The target was an HPr family phosphocarrier protein from Marinococcus.

Target sequence: MKQHSVRINLEEGLQARNTTALVRHALGYDCDIMVGKEDRWVDGKSLMGMMNLHGRKHEWLTLVTDGKEEATAMDALTAFLTTASSPKTGYSGSS
Starting antibody Fv, heavy then light chain, with residues numbered sequentially along each chain: VH: EVQLVESGGGLVQPGGSLRLSCAASGFTFNEYVMHWVRQAPGKGLEWVAGIVPLFGIAYYADSVKGRFTISADTSKNTAYLQMNSLRAEDTAVYYCAREKVGLRHPFDYWGQGTLVTVSS VL: DIQMTQSPSSLSASVGDRVTITCRASQDIRNYLAWYQQKPGKAPKLLISWASSLQSGVPSRFSGSGSGTDFTLTISSLQPEDFATYYCQQHYTRSRTFGQGTKVEIK

Predicted starting complex, target first:
Amino acid sequence: MKQHSVRINLEEGLQARNTTALVRHALGYDCDIMVGKEDRWVDGKSLMGMMNLHGRKHEWLTLVTDGKEEATAMDALTAFLTTASSPKTGYSGSS
Amino acid sequence: EVQLVESGGGLVQPGGSLRLSCAASGFTFNEYVMHWVRQAPGKGLEWVAGIVPLFGIAYYADSVKGRFTISADTSKNTAYLQMNSLRAEDTAVYYCAREKVGLRHPFDYWGQGTLVTVSS
Amino acid sequence: DIQMTQSPSSLSASVGDRVTITCRASQDIRNYLAWYQQKPGKAPKLLISWASSLQSGVPSRFSGSGSGTDFTLTISSLQPEDFATYYCQQHYTRSRTFGQGTKVEIK
């Protein structure tokens, strides 16, 4: 299990577009993902749960990843949440 | 009432192709991961593939990678399994099953199954 | 892949007997273990998830225990409708794997 607190740096925060992209990322990882804001916890793979979190830029989230790909998931989700918005930043790897 | 209805099974020669369908009703389709699980005659259960219909994220057992393709049509609440390059060892009853999206859930509902026979 | 090994492969029992089936995982899967019941010609039915959580509508004579690598399904007093094949499944990784099954037959 990994746990890490991250400050949102996305310019629009977790509004619909950013939340959809985050959930799509989360669904690609073989582990459980939970996202906490204050004392509210939601499933990081649930679009509706994440939409209802209403994360704003500069707010703190706590990420919990648990499973086979927990370390890779933590790194990717942290990078996503702390990156200033860039529509050109792809998630596909190339060699 | 939750229903999962598989169809498309039948007799096919080795090297042939077949497409299975799993029509879902009675629940919110996009809240579930859809799975195919097969059972060879007189044998146990083997997971084959899964898909997150909302995003088209698919994953496969090693035994079928490169030969089978799972897909979903969210407008029809239907999952599909395209089976190519079929082998005798693919002979089985194919079940579709659902897993609630989120934490790593077991399969809480299964269809009745459809028989695929691969024989010369 | 995580290999799941059930024991025994089959057993004979009488109505009222206490039945115990074991399942061993090839690695630590914590409590991510499910048990299914399958009757001839029917689809599997989920009985237990997370090693010990009974699915809604499943009789209380079914119970599950264990964690890590060793798990047990117990039927406290076997009923006529319990003659079936039972499968364990790890739900720890997305590539689910099942035990080979345990057939419970009438003695």

None of these antibodies was made or tested in a laboratory; the structures were computed, and every effect on binding is a prediction.

The first mutant carried heavy G56D, a substitution in CDR-H2, and was scored against the starting design. Predicted verdict: neutral. Gly56 had no lasting contact with the target, and neither did Asp56. Heavy Arg104 no longer packed against target Asp32, but its other contacts stayed. A side chain that meets nothing on the target probably has little to offer, whatever its charge. The starting design remained the current lead.

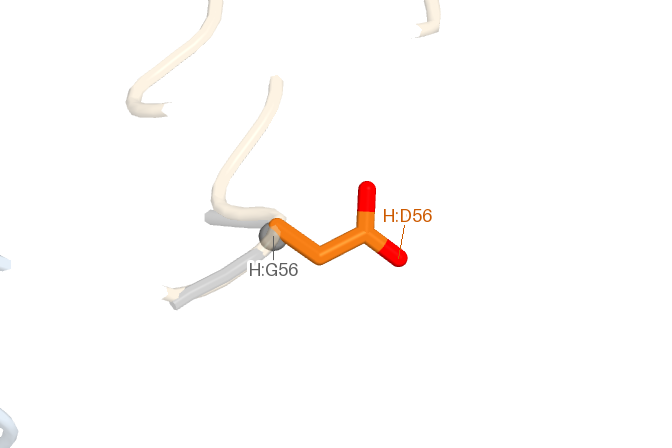
Close-up of heavy G56D, with the old side chain gray, the new one orange and target residues blue; no target residue lies close enough to be drawn. Each close-up shows one of several predicted models, with close polar atoms joined by dashes; only those that persist from model to model count as bonds in the text.

A quick pass on heavy I57S, also in CDR-H2, suggested that it would hurt binding badly. In the current lead, Ile57 packed against target Leu27. The model of the Ser57 mutant was too uncertain for its contacts to be read. Serine is small and polar, so it was probably a poor replacement for a greasy side chain resting on a leucine. The starting design was kept.

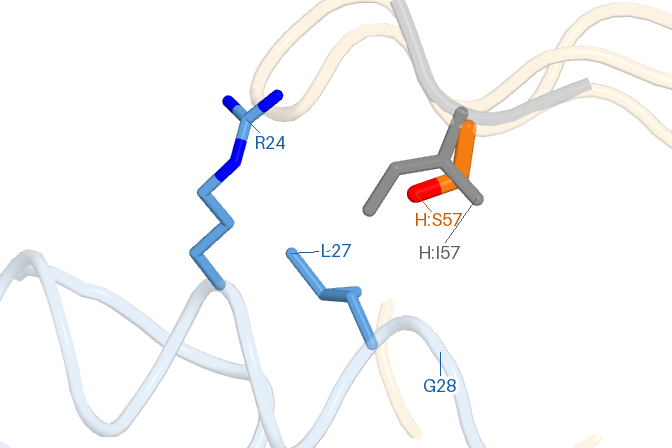
Close-up of heavy I57S, laid onto the earlier design's pose, with target Arg24, Leu27 and Gly28.

For heavy R104H, in CDR-H3, the model expected binding to hold. Arg104 had formed a salt bridge with target Asp32, packed on it, and hydrogen-bonded through its side chain to the backbone of target Asp66. Its own backbone also hydrogen-bonded to Asp32. His104 kept that backbone bond and packed on target Asp30 and Cys31 instead, while light Tyr32 came to pack on Asp32. These new contacts may have made up for the lost salt bridge. The lead did not change.

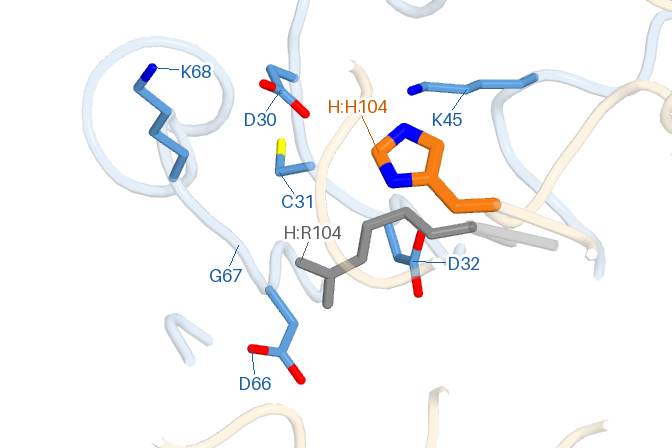
Close-up of heavy R104H, with target Asp30, Cys31, Asp32, Lys45, Asp66, Gly67 and Lys68.

Next came light Y92E, in CDR-L3, and its predicted verdict was neutral. Tyr92 had only grazed target Asp30 and Gly67; Glu92 kept just a slight touch on Asp30. Nearby, heavy Leu103 gave up its backbone hydrogen bond to target Asp43 but packed against that residue instead. With so little contact to begin with, there was probably not much to lose. The starting design stayed in place.

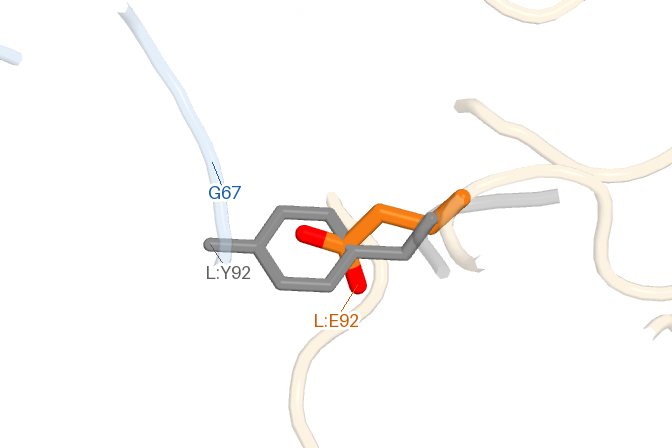
Close-up of light Y92E, with target Gly67.

Light T93S, one position along in CDR-L3, seemed binding-neutral on a quick pass. Thr93 had made only marginal contact with target Asp30 and Lys68, and Ser93 kept the contact with Asp30 alone. Serine differs from threonine by one missing methyl group and keeps the hydroxyl, so a small effect at this edge of the interface is unsurprising. The lead was unchanged.

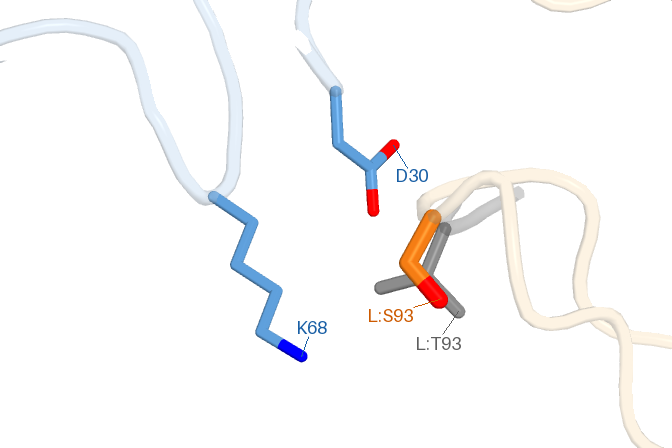
Close-up of light T93S, with target Asp30 and Lys68.

For heavy F55Y, in CDR-H2, the model expected binding to fall, by a clear but not extreme margin. Phe55 had packed on target Thr20, Val23, Arg24 and Leu27, with a backbone hydrogen bond to Arg24. The Tyr55 model gave no dependable picture of what replaced these contacts. Tyrosine keeps the aromatic ring but adds a polar hydroxyl, which may have been unwelcome in a largely nonpolar contact. Phe55 was retained.

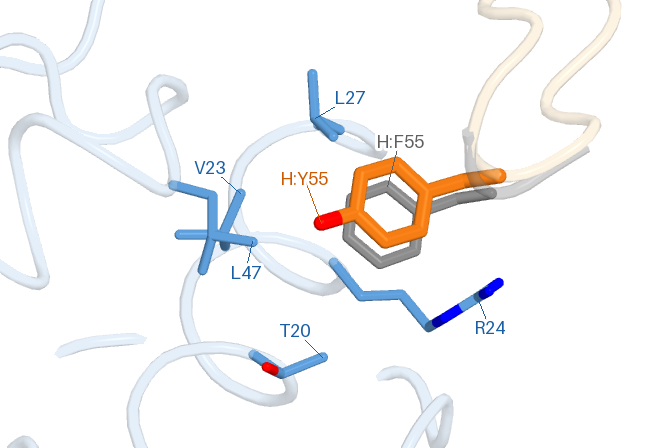
Close-up of heavy F55Y, with target Thr20, Val23, Arg24, Leu27 and Leu47.

Heavy G102P, in CDR-H3, was scored next. Predicted verdict: a large loss. Gly102 itself had only brushed target Asp32, Asp43 and Lys45, and the pose of the Pro102 mutant could not be trusted. Glycine is the most flexible residue and proline the most constrained, so the likeliest harm was to the shape of the loop, which also carries Val101, Leu103 and Arg104. Gly102 stayed.

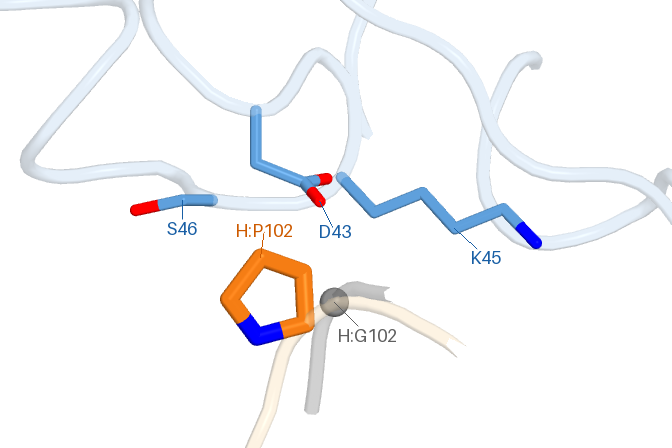
Close-up of heavy G102P, with target Asp43, Lys45 and Ser46.

A quick pass on light R30Y, in CDR-L1, pointed to much weaker binding. Arg30 had formed a salt bridge with target Asp66. The model could not place the Tyr30 mutant reliably, but tyrosine carries no positive charge and so cannot replace that salt bridge, which is probably why the substitution was costly. Arg30 was kept.

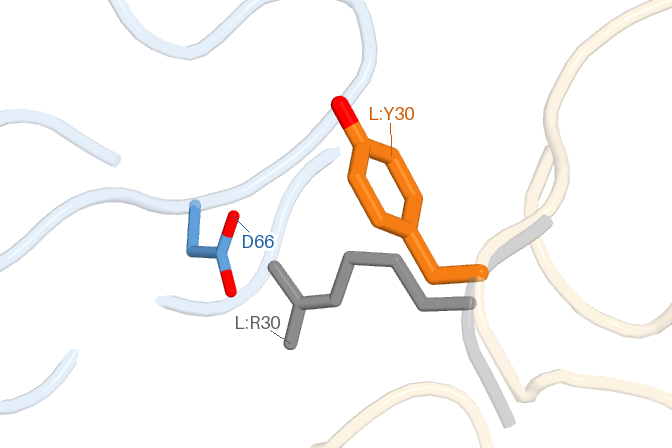
Close-up of light R30Y, with target Asp66.

For heavy L103Y, in CDR-H3, the model expected binding to hold. Leu103 had packed on target Asp32 and made a backbone hydrogen bond to target Asp43. Tyr103 still packed on Asp32 but lost the bond to Asp43. Both side chains are large enough to cover Asp32, which may be most of what this position supplied. The starting design was still the current lead.

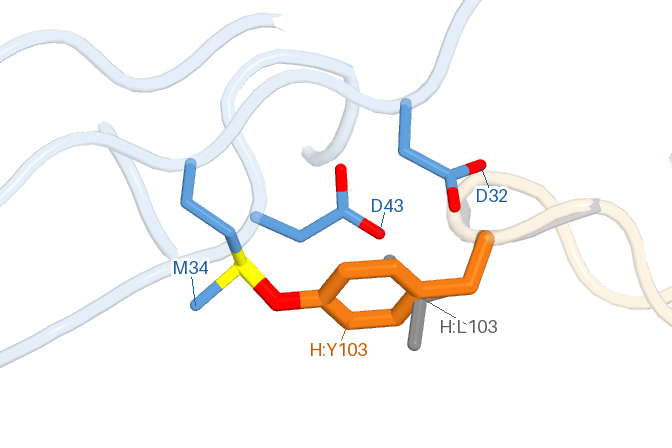
Close-up of heavy L103Y, with target Asp32, Met34 and Asp43.

Light Y32K, in CDR-L1, was the next mutant scored. Predicted verdict: a large gain. Tyr32 had made a hydrogen bond to target Asp32; Lys32 made a salt bridge with the same residue. Light Tyr92 now packed on target Gly67, although the backbone hydrogen bonds from heavy Leu103 to Asp43 and from heavy Arg104 to Asp32 were lost. The positive charge facing an acidic residue probably outweighed those losses. This mutant became the current lead, and Lys32 was carried forward.

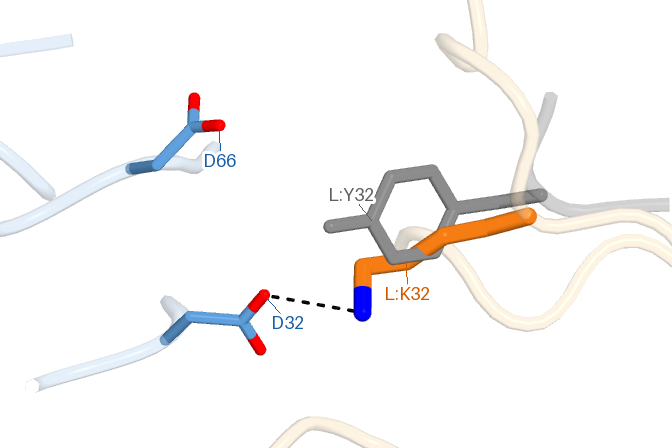
Close-up of light Y32K, with target Asp32 and Asp66.

With Lys32 in place, a quick pass on light Y92W, in CDR-L3, suggested that it would help binding, by a clear margin. Tyr92 had packed on target Gly67; Trp92 packed on both Gly67 and Asp66. Light Arg94 lost a side-chain hydrogen bond to the backbone of Tyr29, within the light chain. Tryptophan's larger aromatic surface probably accounts for the wider contact. The mutant replaced its parent as the current lead, now carrying Lys32 and Trp92.

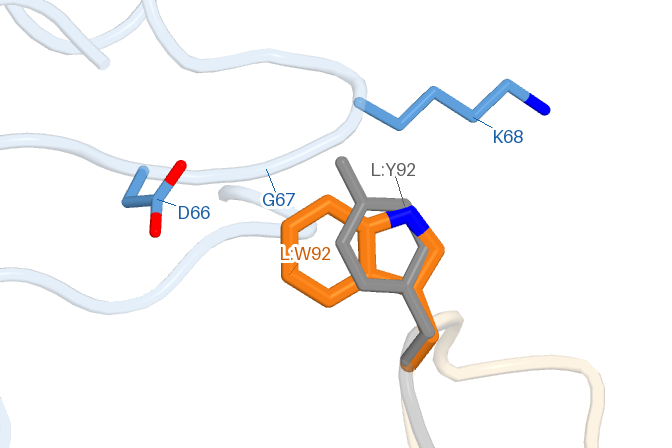
Close-up of light Y92W, with target Asp66, Gly67 and Lys68.

For light H91N, in CDR-L3, the model expected binding to fall, by a clear margin. Neither His91 nor Asn91 had a lasting contact with the target. The one recorded change was that light Arg94 regained its hydrogen bond to the backbone of light Tyr29. Nothing in these contacts explains the loss, so the cause stays open. His91 was kept.

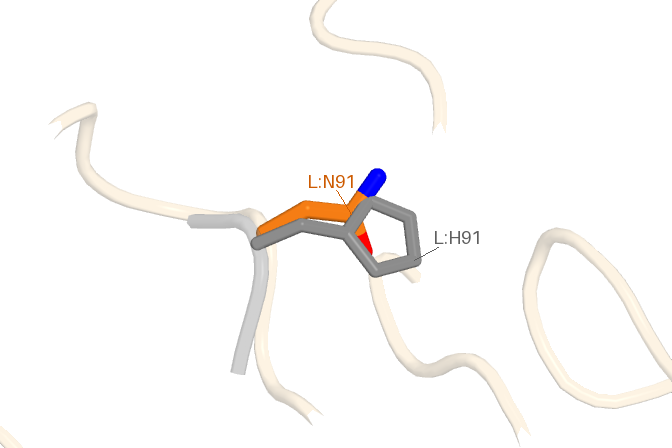
Close-up of light H91N; no target residue lies close enough to be drawn.

Heavy R104I returned to CDR-H3, and the predicted verdict was a large loss. In the current lead, Arg104 formed salt bridges with target Asp30 and Asp32, packed on Cys31, and hydrogen-bonded through its side chain to the backbone of Asp66. Ile104 packed on Asp30 and Cys31 and made a backbone hydrogen bond to Asp32. Several neighbors gained contacts, while heavy Val101 lost its packing on Lys45 and light Trp92 its packing on Asp66. Isoleucine can neither form a salt bridge nor hydrogen-bond through its side chain, which probably mattered most. Arg104 stayed.

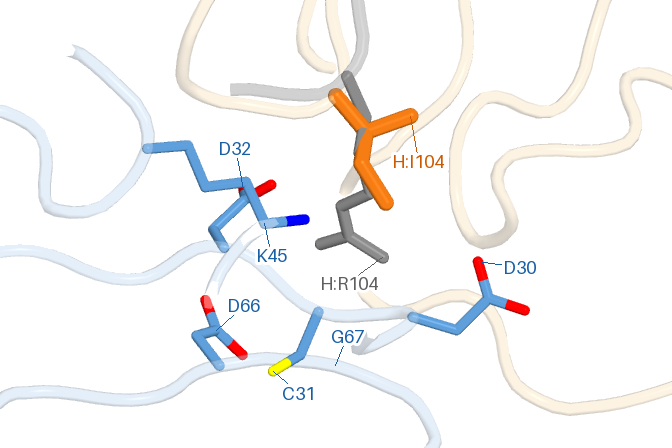
Close-up of heavy R104I, with target Asp30, Cys31, Asp32, Lys45, Asp66 and Gly67.

A quick pass on heavy F55D, in CDR-H2, suggested severe harm to binding. Phe55 packed on target Thr20, Arg24 and Leu27 in the current lead, whereas the Asp55 mutant had no pose worth interpreting. Aspartate might have been expected to attract Arg24, but it is small and charged, and probably could not replace the broad nonpolar ring. Phe55 was retained.

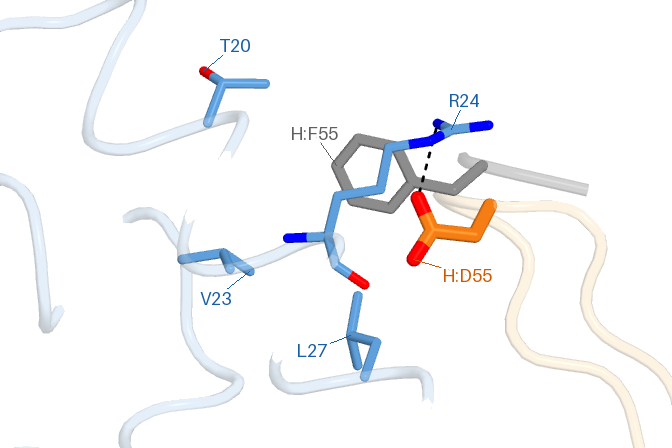
Close-up of heavy F55D, with target Thr20, Val23, Arg24 and Leu27.

For heavy L103T, in CDR-H3, the model expected binding to hold. Leu103 had packed on target Asp32 and Met34. Thr103 kept the packing on Asp32, lost Met34, and gained a backbone hydrogen bond to target Asp43. That bond may have offset the smaller side chain. The current lead was unchanged.

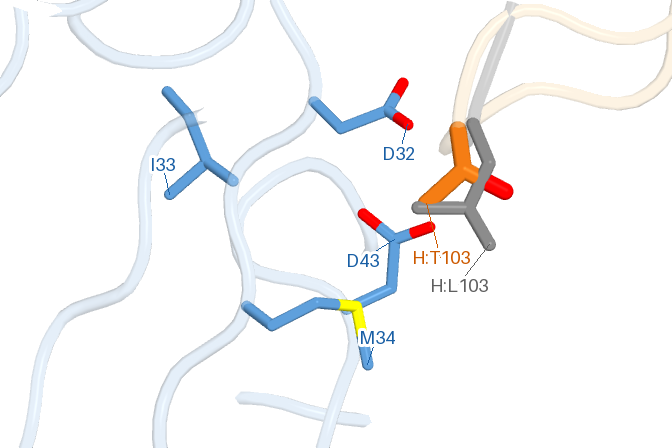
Close-up of heavy L103T, with target Asp32, Ile33, Met34 and Asp43.

Heavy F55Q was then scored. Predicted verdict: a large loss. Gln55 still packed on target Arg24 and Leu27 and even gained a backbone hydrogen bond to Arg24, but contact with Thr20 disappeared. Glutamine is polar and lacks an aromatic ring, so the contacts it kept were probably poorer ones. Phe55 remained.

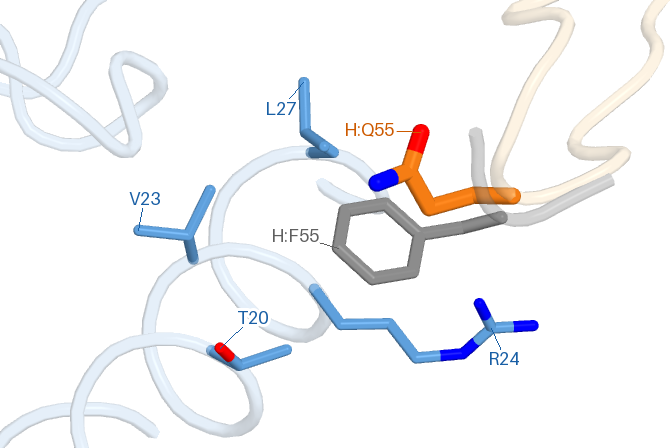
Close-up of heavy F55Q, with target Thr20, Val23, Arg24 and Leu27.

A quick pass on heavy F55G suggested that it, too, would hurt binding badly. The packing of Phe55 on target Thr20, Arg24 and Leu27 vanished, and Gly55 held no lasting contact in its place. Glycine has no side chain to fill the space, the simplest likely reason for the loss. The current lead stood.

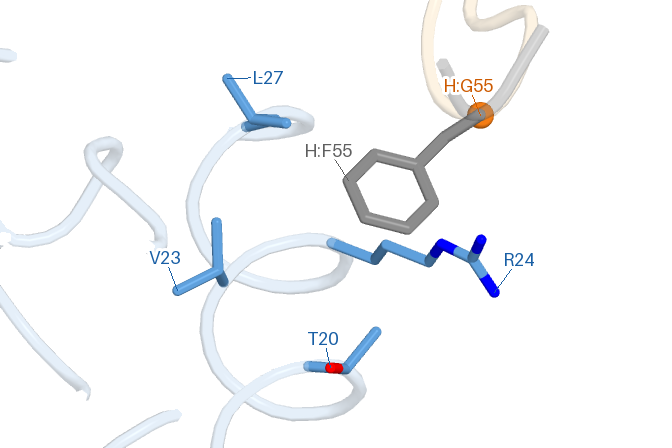
Close-up of heavy F55G, with target Thr20, Val23, Arg24 and Leu27.

The overall best design was therefore the one carrying light Y32K and Y92W, predicted to bind far better than the starting antibody: VH: EVQLVESGGGLVQPGGSLRLSCAASGFTFNEYVMHWVRQAPGKGLEWVAGIVPLFGIAYYADSVKGRFTISADTSKNTAYLQMNSLRAEDTAVYYCAREKVGLRHPFDYWGQGTLVTVSS VL: DIQMTQSPSSLSASVGDRVTITCRASQDIRNKLAWYQQKPGKAPKLLISWASSLQSGVPSRFSGSGSGTDFTLTISSLQPEDFATYYCQQHWTRSRTFGQGTKVEIK

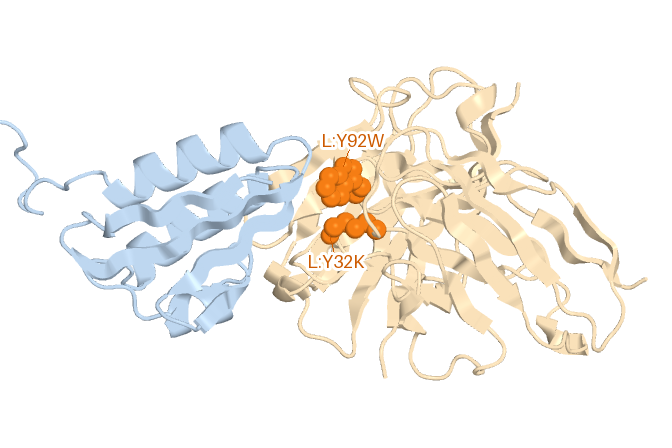
The whole final complex, with the target pale blue, the binder pale orange, and the side chains that differ from the start shown as orange spheres.

The predictions favor a binder that meets this target in two ways. On the helical side, around target Thr20, Arg24 and Leu27, they favor nonpolar side chains from CDR-H2. Heavy position 55 wanted phenylalanine: tyrosine was worse, and aspartate, glutamine and glycine much worse. Heavy position 57 favored isoleucine over serine.

Around target Asp30, Asp32 and Asp66, they favor positive charge. Light Arg30 and Lys32 each paired with an aspartate, and heavy Arg104 paired with two in the final design. Histidine at 104 was tolerated in the starting design, and isoleucine was costly in the later one; because the backgrounds differed, the two results are not directly comparable. Light position 92 favored a broad aromatic, tryptophan, once Lys32 was present.

Heavy 103 accepted leucine, tyrosine or threonine, and heavy 56 and light 93 also tolerated the changes tried. The predictions advise against proline at heavy 102 and asparagine at light 91, though the contacts leave the second unexplained.